A leucine on a helix of the target was touched by every CDR loop of the starting nanobody (VHH). The target was 50S ribosomal protein L7ae from Bacillota.

Target sequence: MSKIGAYVGLAQRSGSVLYGEDIICEKKNLAKVVLVSSTATDKYKERILKKMSCPVYIVDGLGEALHREGVNAIAITNDNLAKAVVGVLR

Starting nanobody: QVQLQESGGGLVQTGGSLRLSCKASGRTSGILIMAWSRQAPGKQREFVASILSIGGRTYYSGSVKGRFTVSRDNAKETVYLQMNDLKPEDSAVYYCAANPYYPGPKYIGEDAYWGRGTQVTVSS

Backbone model:
Amino acid sequence: MSKIGAYVGLAQRSGSVLYGEDIICEKKNLAKVVLVSSTATDKYKERILKKMSCPVYIVDGLGEALHREGVNAIAITNDNLAKAVVGVLR
Amino acid sequence: QVQLQESGGGLVQTGGSLRLSCKASGRTSGILIMAWSRQAPGKQREFVASILSIGGRTYYSGSVKGRFTVSRDNAKETVYLQMNDLKPEDSAVYYCAANPYYPGPKYIGEDAYWGRGTQVTVSS
């Protein structure tokens, strides 16, 4: 089980996750933390980093934590779940 | 762990220039942002400038914007602070910091690695 999997799973089940760059940027005022896949391209990472005013983490195993492939970034929109995920990443 | 070593501080007259360097060593591949802060006697440490390791985006405090330039040499794992048009108010110990995450614009973050600092003194 990934380090962030339990809390990411809880965020998914509670509807507290935004998936992908376009939605995250559109609704960035709701984002409490953004997680970007370490396997994403540098151009993708740079675009996210330039646009966000909340904390951004580059993480391994994002697809494993989400139980899905092809997602390069998520935002967690619940403050307590965001803090929990950050606590595991630290 | 990441170790940071600043250099380039010294005494300079008002209006002069200095270039600070910060060499990072150790496990540097995880660093996402490098930053400069400064602390004058009796004052709190304040943000000066930062640069992303990806894409090279820079951020500056209002007090130094237009006079200071932060840059990065990825091959040497070194970040620089070019300080022009120096004023007595710029006198401080300048600290280099590195963070494995991006804490937002003009922030350093609580888990940053810190150097030992280098003294900059600007005389009248």
């Amino acid at each position: 089980m990934s380090k962030i999997g339990a809390y990411v799973g809880l965020a998914q089940r509670s509807g507290s996750v935004l998936y992908g760059e376009d939605i995250i940027c559109e609704k960035k005022n709701l984002a409490k933390v953004v997680l970007v896949s370490s396997t994403a391209t540098d151009k993708y990472k740079e675009r996210i980093l330039k646009k966000m005013s909340c904390p951004v983490y580059i993480v391994d195993g994002l697809g494993e934590a989400l139980h899905r492939e092809g997602v390069n970034a998520i935002a967690i929109t619940n403050d307590n779940l965001a803090k929990a995920v950050v606590g595991v990443l630290r | 762990q990441v170790q940071l070593q600043e250099s380039g501080g010294g005494l300079v007259q008002t209006g002069g220039s200095l270039r600070l360097s910060c060499k990072a060593s150790g496990r540097t591949s995880g660093i996402l942002i490098m930053a400069w802060s400064r602390q004058a006697p009796g004052k709190q440490r304040e943000f000066v400038a930062s640069i992303l390791s990806i894409g090279g985006r820079t951020y500056y405090s209002g007090s130094v914007k237009g006079r200071f330039t932060v840059s990065r040499d990825n091959a040497k794992e070194t970040v620089y602070l070019q300080m022009n048009d120096l004023k007595p108010e710029d006198s401080a110990v300048y600290y280099c910091a590195a963070n494995p995450y991006y804490p937002g614009p003009k922030y350093i973050g609580e888990d940053a690695y810190w150097g030992r600092g280098t003294q900059v003194t600007v005389s009248s």

All structures and effects on binding were computed, not measured. Residues are numbered sequentially along each chain, without an antibody scheme.

That leucine, target Leu49, met binder Leu32 (CDR1), Leu52 (CDR2) and Tyr102 (CDR3). CDR2 lay along its helix, while CDR3 reached the neighbouring strand and the target's terminal Arg90. Each variant was made from the template, the best design up to that point.

## Variant 1

R57T in CDR2, with Y102T and E110D in CDR3, was predicted to be neutral, and the template was kept. Binder Arg57 had rested against target Lys50, and Glu110 had formed a salt bridge with target Arg90. Tyr102 had covered target Leu49 and hydrogen-bonded to the target backbone at Met52 and Val56. The variant could not be placed reliably, so its tolerance of these changes went unexplained.

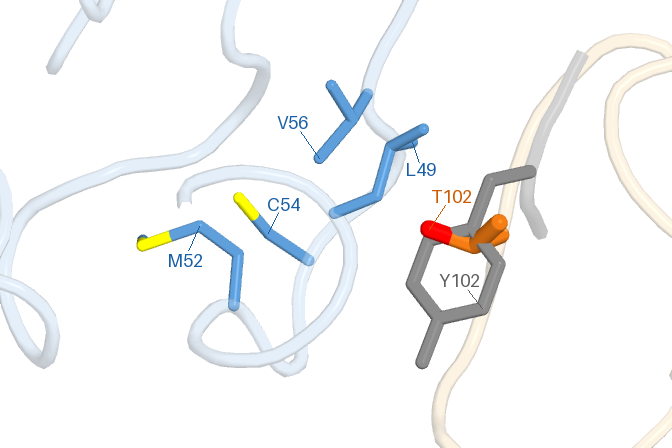
Y102T beside target Leu49, Met52, Cys54 and Val56, with the old side chain gray, the new one orange and target residues blue. The close-ups each come from a single predicted structure, whose polar contacts are dashed; a bond that most other predictions lack is treated as absent in the text.

## Variant 2

With Y101G, Y102E and D111F in CDR3, the nanobody was expected to be a weaker binder. Its binding geometry was uncertain. The substitutions removed the rings lying against target Tyr57 and Leu49, along with the carboxylate paired with target Arg90, and any of these losses could have mattered.

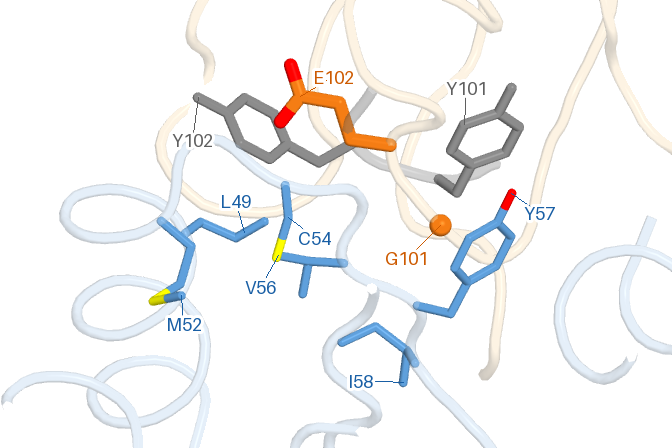
Y102E and Y101G with target Leu49, Met52, Cys54, Val56, Tyr57 and Ile58.

## Variant 3

Combining I54K, Y102W and D111T was predicted to be deleterious. In CDR2, Ile54 had nestled against target Asp42, Lys45 and Glu46. No dependable model of the complex emerged, but lysine may have been repelled by target Lys45, tryptophan added bulk near target Leu49, and threonine lacked the charge to pair with target Arg90.

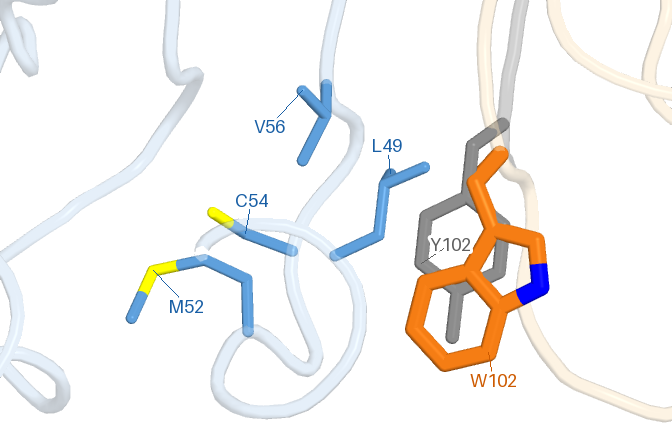
Y102W with target Leu49, Met52, Cys54 and Val56.

## Variant 4

The variant carrying I54R, G55V and Y101V was expected to be a weaker binder. Binder Gly55 had only grazed target Glu46, and larger side chains at both 54 and 55 might have crowded the helix. Valine at 101 also offered target Tyr57 less surface than a ring. Without a settled pose, these remained inferences.

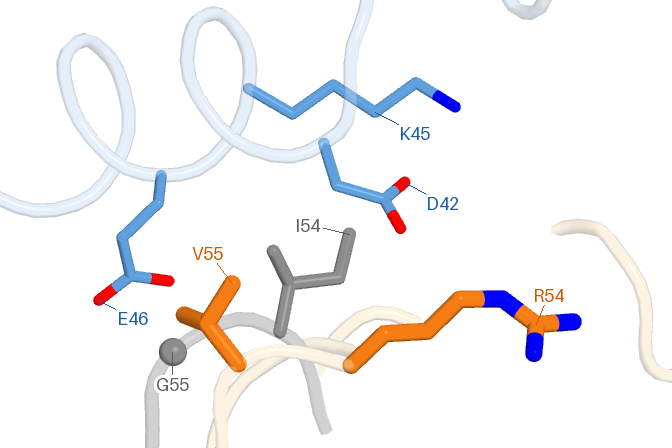
I54R and G55V near target Asp42, Lys45 and Glu46.

## Variant 5

I54H, Y101M and E110W together were predicted to be deleterious. They put a polar ring against the target helix, a flexible chain in place of the ring on target Tyr57, and an uncharged residue where Glu110 had paired with target Arg90. The new contacts could not be established.

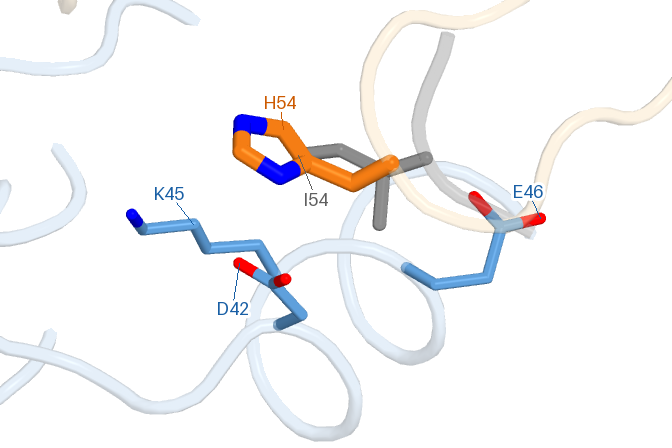
I54H near target Asp42, Lys45 and Glu46.

## Variant 6

Introducing I33T in CDR1 with N99G and P100V in CDR3 was expected to give a weaker binder. None of the original residues had held a stable contact, and the variant's placement was unclear, so contacts offered no explanation. Gaining a glycine and losing a proline may have loosened CDR3.

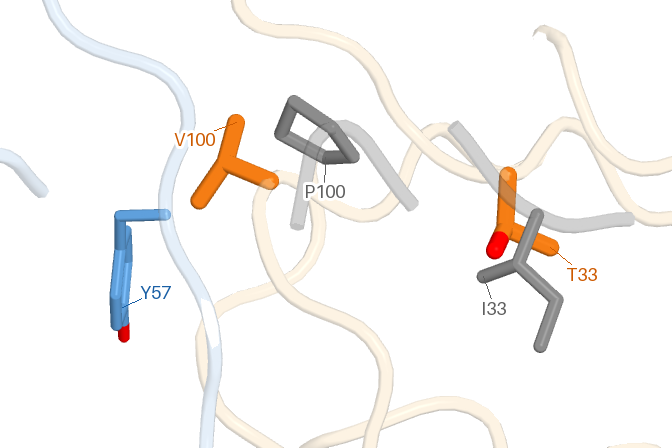
P100V and I33T, shown with target Tyr57.

## Variant 7

The set I54T, Y101W and D111W was predicted to be deleterious. Threonine kept the branching of isoleucine but offered less nonpolar surface to the target helix. The tryptophans added bulk near target Tyr57 and removed a charge partner of target Arg90. No trustworthy pose showed which change mattered.

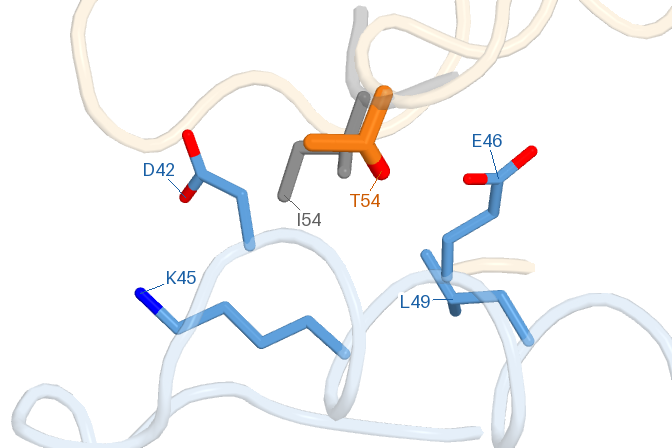
I54T with target Asp42, Lys45, Glu46 and Leu49.

## Variant 8

With G55K and Y59I in CDR2, the design was expected to be a weaker binder, leaving the starting sequence as the template. Gly55 and Tyr59 had merely brushed target Glu46 and Leu49, respectively. Lysine could in principle pair with that glutamate, but no reliable structure supported such a pairing.

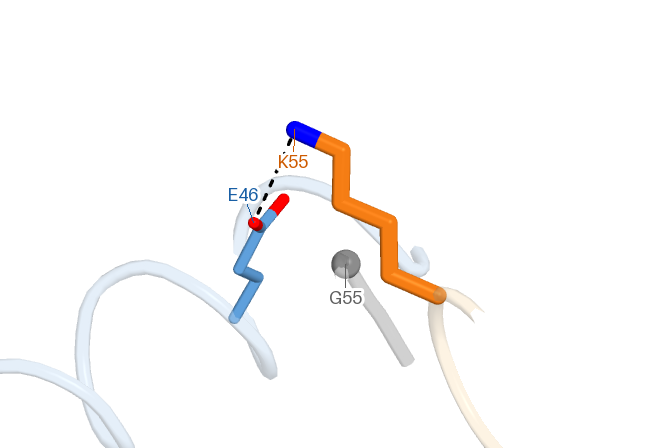
G55K beside target Glu46.

## Variant 9

The CDR3 substitutions P100F, P103R and K106Y were predicted to be beneficial, and this variant became the template. None of the replaced residues had engaged the target steadily. Arg103 now lay against target Pro55, Phe100 skimmed target Val56 and Tyr57, and Tyr106 made no lasting contact.

Elsewhere, binder Ile54 reached target Ile58, while Tyr102 lost its hydrogen bond to target Met52 and its packing against target Val56. Binder Arg57 stopped packing against target Lys50 but stayed near its like charge, and binder Arg27 approached target Lys3. The added contact with the target loop may have outweighed these costs, although no substitution was tested alone.

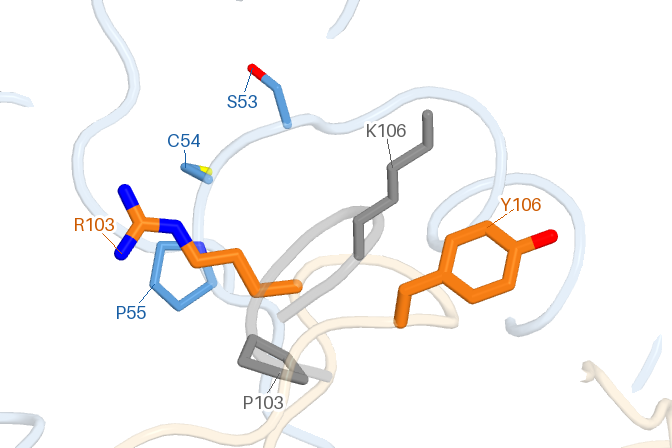
P103R and K106Y, shown with target Ser53, Cys54 and Pro55.

## Variant 10

Adding G56D in CDR2 and N99L in CDR3 was expected to make a stronger binder, and both were carried forward. Neither position touched the target consistently before or after, and binder Asp111 lost a backbone hydrogen bond to target Arg90. The contacts did not explain the gain, which might have come from altered loop shape.

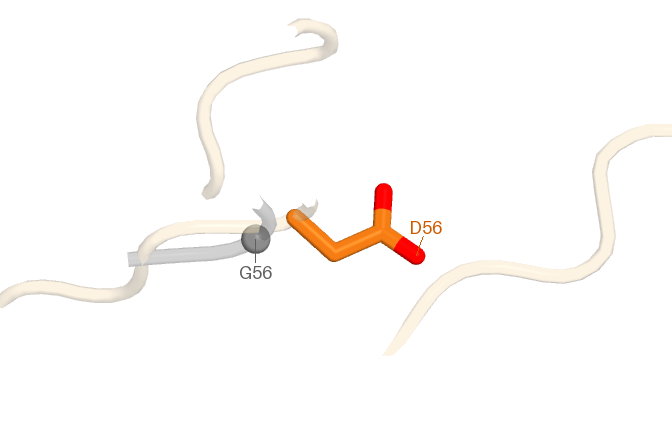
G56D, with no target residue near enough to draw.

## Variant 11

F100G with R103T was predicted to be strongly deleterious. In the template, Arg103 leaned on target Pro55 and hydrogen-bonded to the backbone of target Ser53, while Phe100 lightly touched target Tyr57. The variant had no well-defined pose. Threonine was probably too short to replace arginine, and glycine may have made CDR3 more mobile.

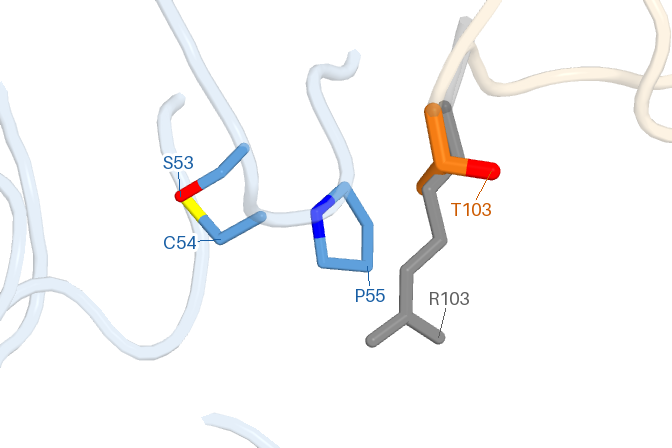
R103T beside target Ser53, Cys54 and Pro55.

## Variant 12

A nanobody bearing G30S, G55N and G104S was expected to be a weaker binder. Asn55 gained a hydrogen bond to target Glu46, whereas positions 30 (CDR1) and 104 (CDR3) still had no steady partner. However, Ile54 drew away from target Asp42 and Ile58, and Arg103 lost its bond to target Ser53. Those losses may have exceeded the gain.

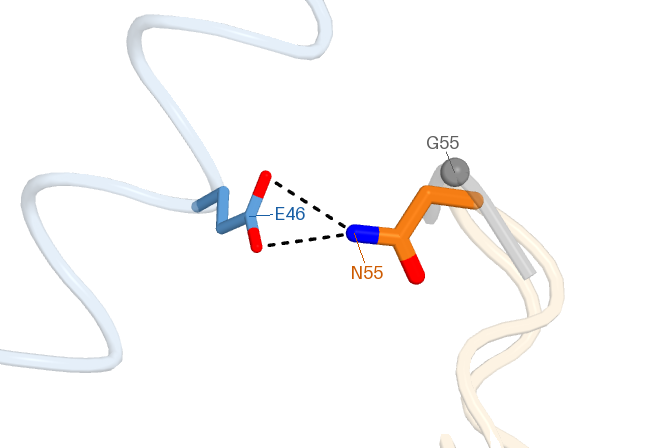
G55N beside target Glu46.

## Variant 13

Pairing R27S with Y102P was predicted to be highly deleterious. Arg27 in CDR1 had made only glancing contact with target Arg90, but Tyr102 had covered target Leu49 and shared a backbone-to-backbone hydrogen bond with target Val56. Proline lacks an amide hydrogen and restricts the backbone, so it plausibly disrupted that pairing, though the variant could not be positioned with confidence.

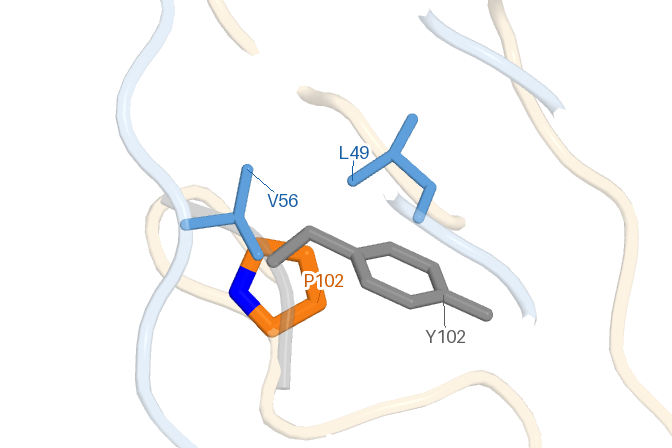
Y102P with target Leu49 and Val56.

## Variant 14

D56G, F100P and R103P, all reversions to starting residues, were expected to yield a much weaker binder. None of the restored residues engaged the target, so the hold of Arg103 on target Ser53 and Pro55 disappeared. Binder Tyr101 also left target Pro55, and Ile54 left target Ile58.

New contacts from binder Leu32, Tyr101 and Tyr102 to target Leu49, Arg90 and Val56, respectively, apparently did not compensate. Together with variant 11, this suggested that Phe100, Arg103 or both were important.

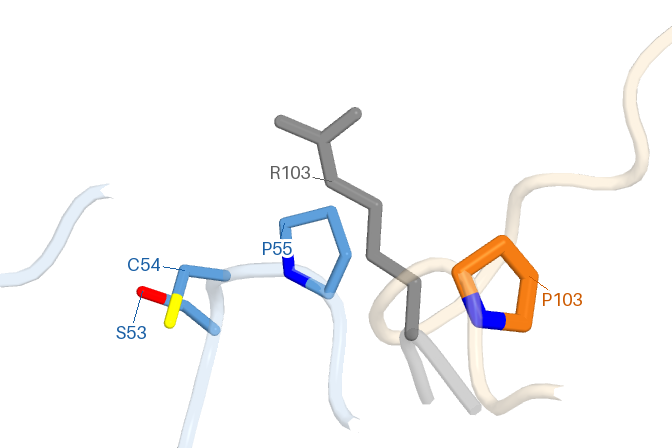
R103P beside target Ser53, Cys54 and Pro55.

## Variant 15

The combination of I54R, G55D and Y102V was predicted to be severely deleterious. Ile54 had fitted among target Asp42, Lys45, Glu46 and Ile58, where arginine may have packed poorly. Aspartate at 55 risked repulsion from target Asp42 and Glu46, and valine had less reach toward target Leu49. The pose was too uncertain to check these ideas.

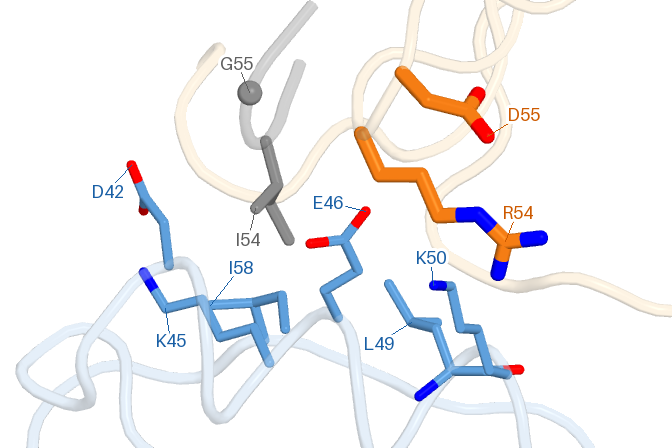
I54R and G55D with target Asp42, Lys45, Glu46, Leu49, Lys50 and Ile58.

## Variant 16

G30S with G55S was predicted to be beneficial, and both entered the template. Ser55 hydrogen-bonded to target Glu46, which glycine had only skimmed, while Ser30 found no stable partner. Binder Leu52 gained contact with target Glu46, and Phe100 with target Arg90, although Ile54 lost target Asp42 and Ile58.

Variant 12 had also carried G30S and a bond to target Glu46, but had lost the bond to target Ser53. The difference could have reflected the smaller residue at binder position 55, the retained Gly104, or both.

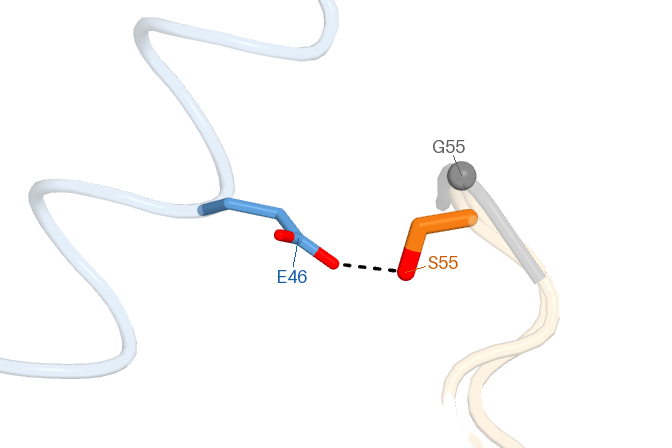
G55S beside target Glu46.

## The resulting design

Variant 16 was the best overall and was expected to be a far stronger binder than the starting nanobody, with moderate confidence in its modelled interface. It carried G30S, G55S, G56D, N99L, P100F, P103R and K106Y.

Final sequence: QVQLQESGGGLVQTGGSLRLSCKASGRTSSILIMAWSRQAPGKQREFVASILSISDRTYYSGSVKGRFTVSRDNAKETVYLQMNDLKPEDSAVYYCAALFYYRGPYYIGEDAYWGRGTQVTVSS

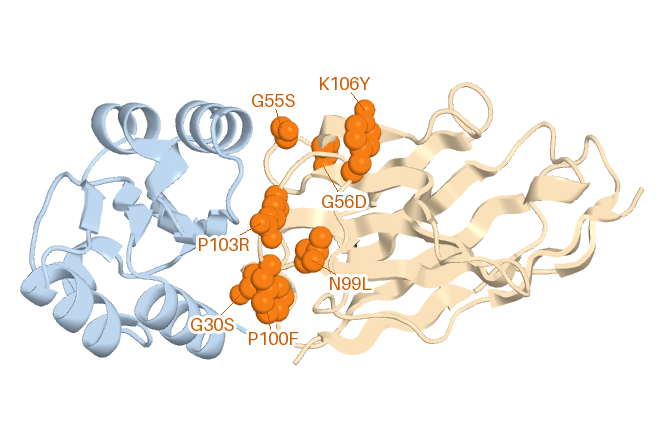
The whole final complex, with the target pale blue, the binder pale orange and side chains that differ from the start as orange spheres.

## What the predictions favored

Along the target helix, the predictions favored aliphatic side chains: binder Leu52 against target Glu46 and Leu49, and Ile54 against target Lys45 and Glu46, with Leu32 on nearby target Ile58. A small hydrogen-bonding residue at 55 suited target Glu46, which also formed a salt bridge with binder Arg57.

In CDR3, they favored Phe100 against target Arg90, together with a long hydrogen-bond donor, Arg103, at target Ser53 and Pro55. The best design also kept an aromatic Tyr101 on target Pro55 and Tyr57, an acidic Asp111 at target Arg90, and backbone pairing between position 102 and target Val56. The need for a ring at 102 was less clear, since threonine appeared there in a neutral variant.

The predictions argued against polar or charged replacements for Ile54, residues larger than serine at 55, proline at 102, replacing Tyr101 or Asp111, and giving up Phe100 and Arg103 together. Every variant combined substitutions, so each preference at a single position remained an inference.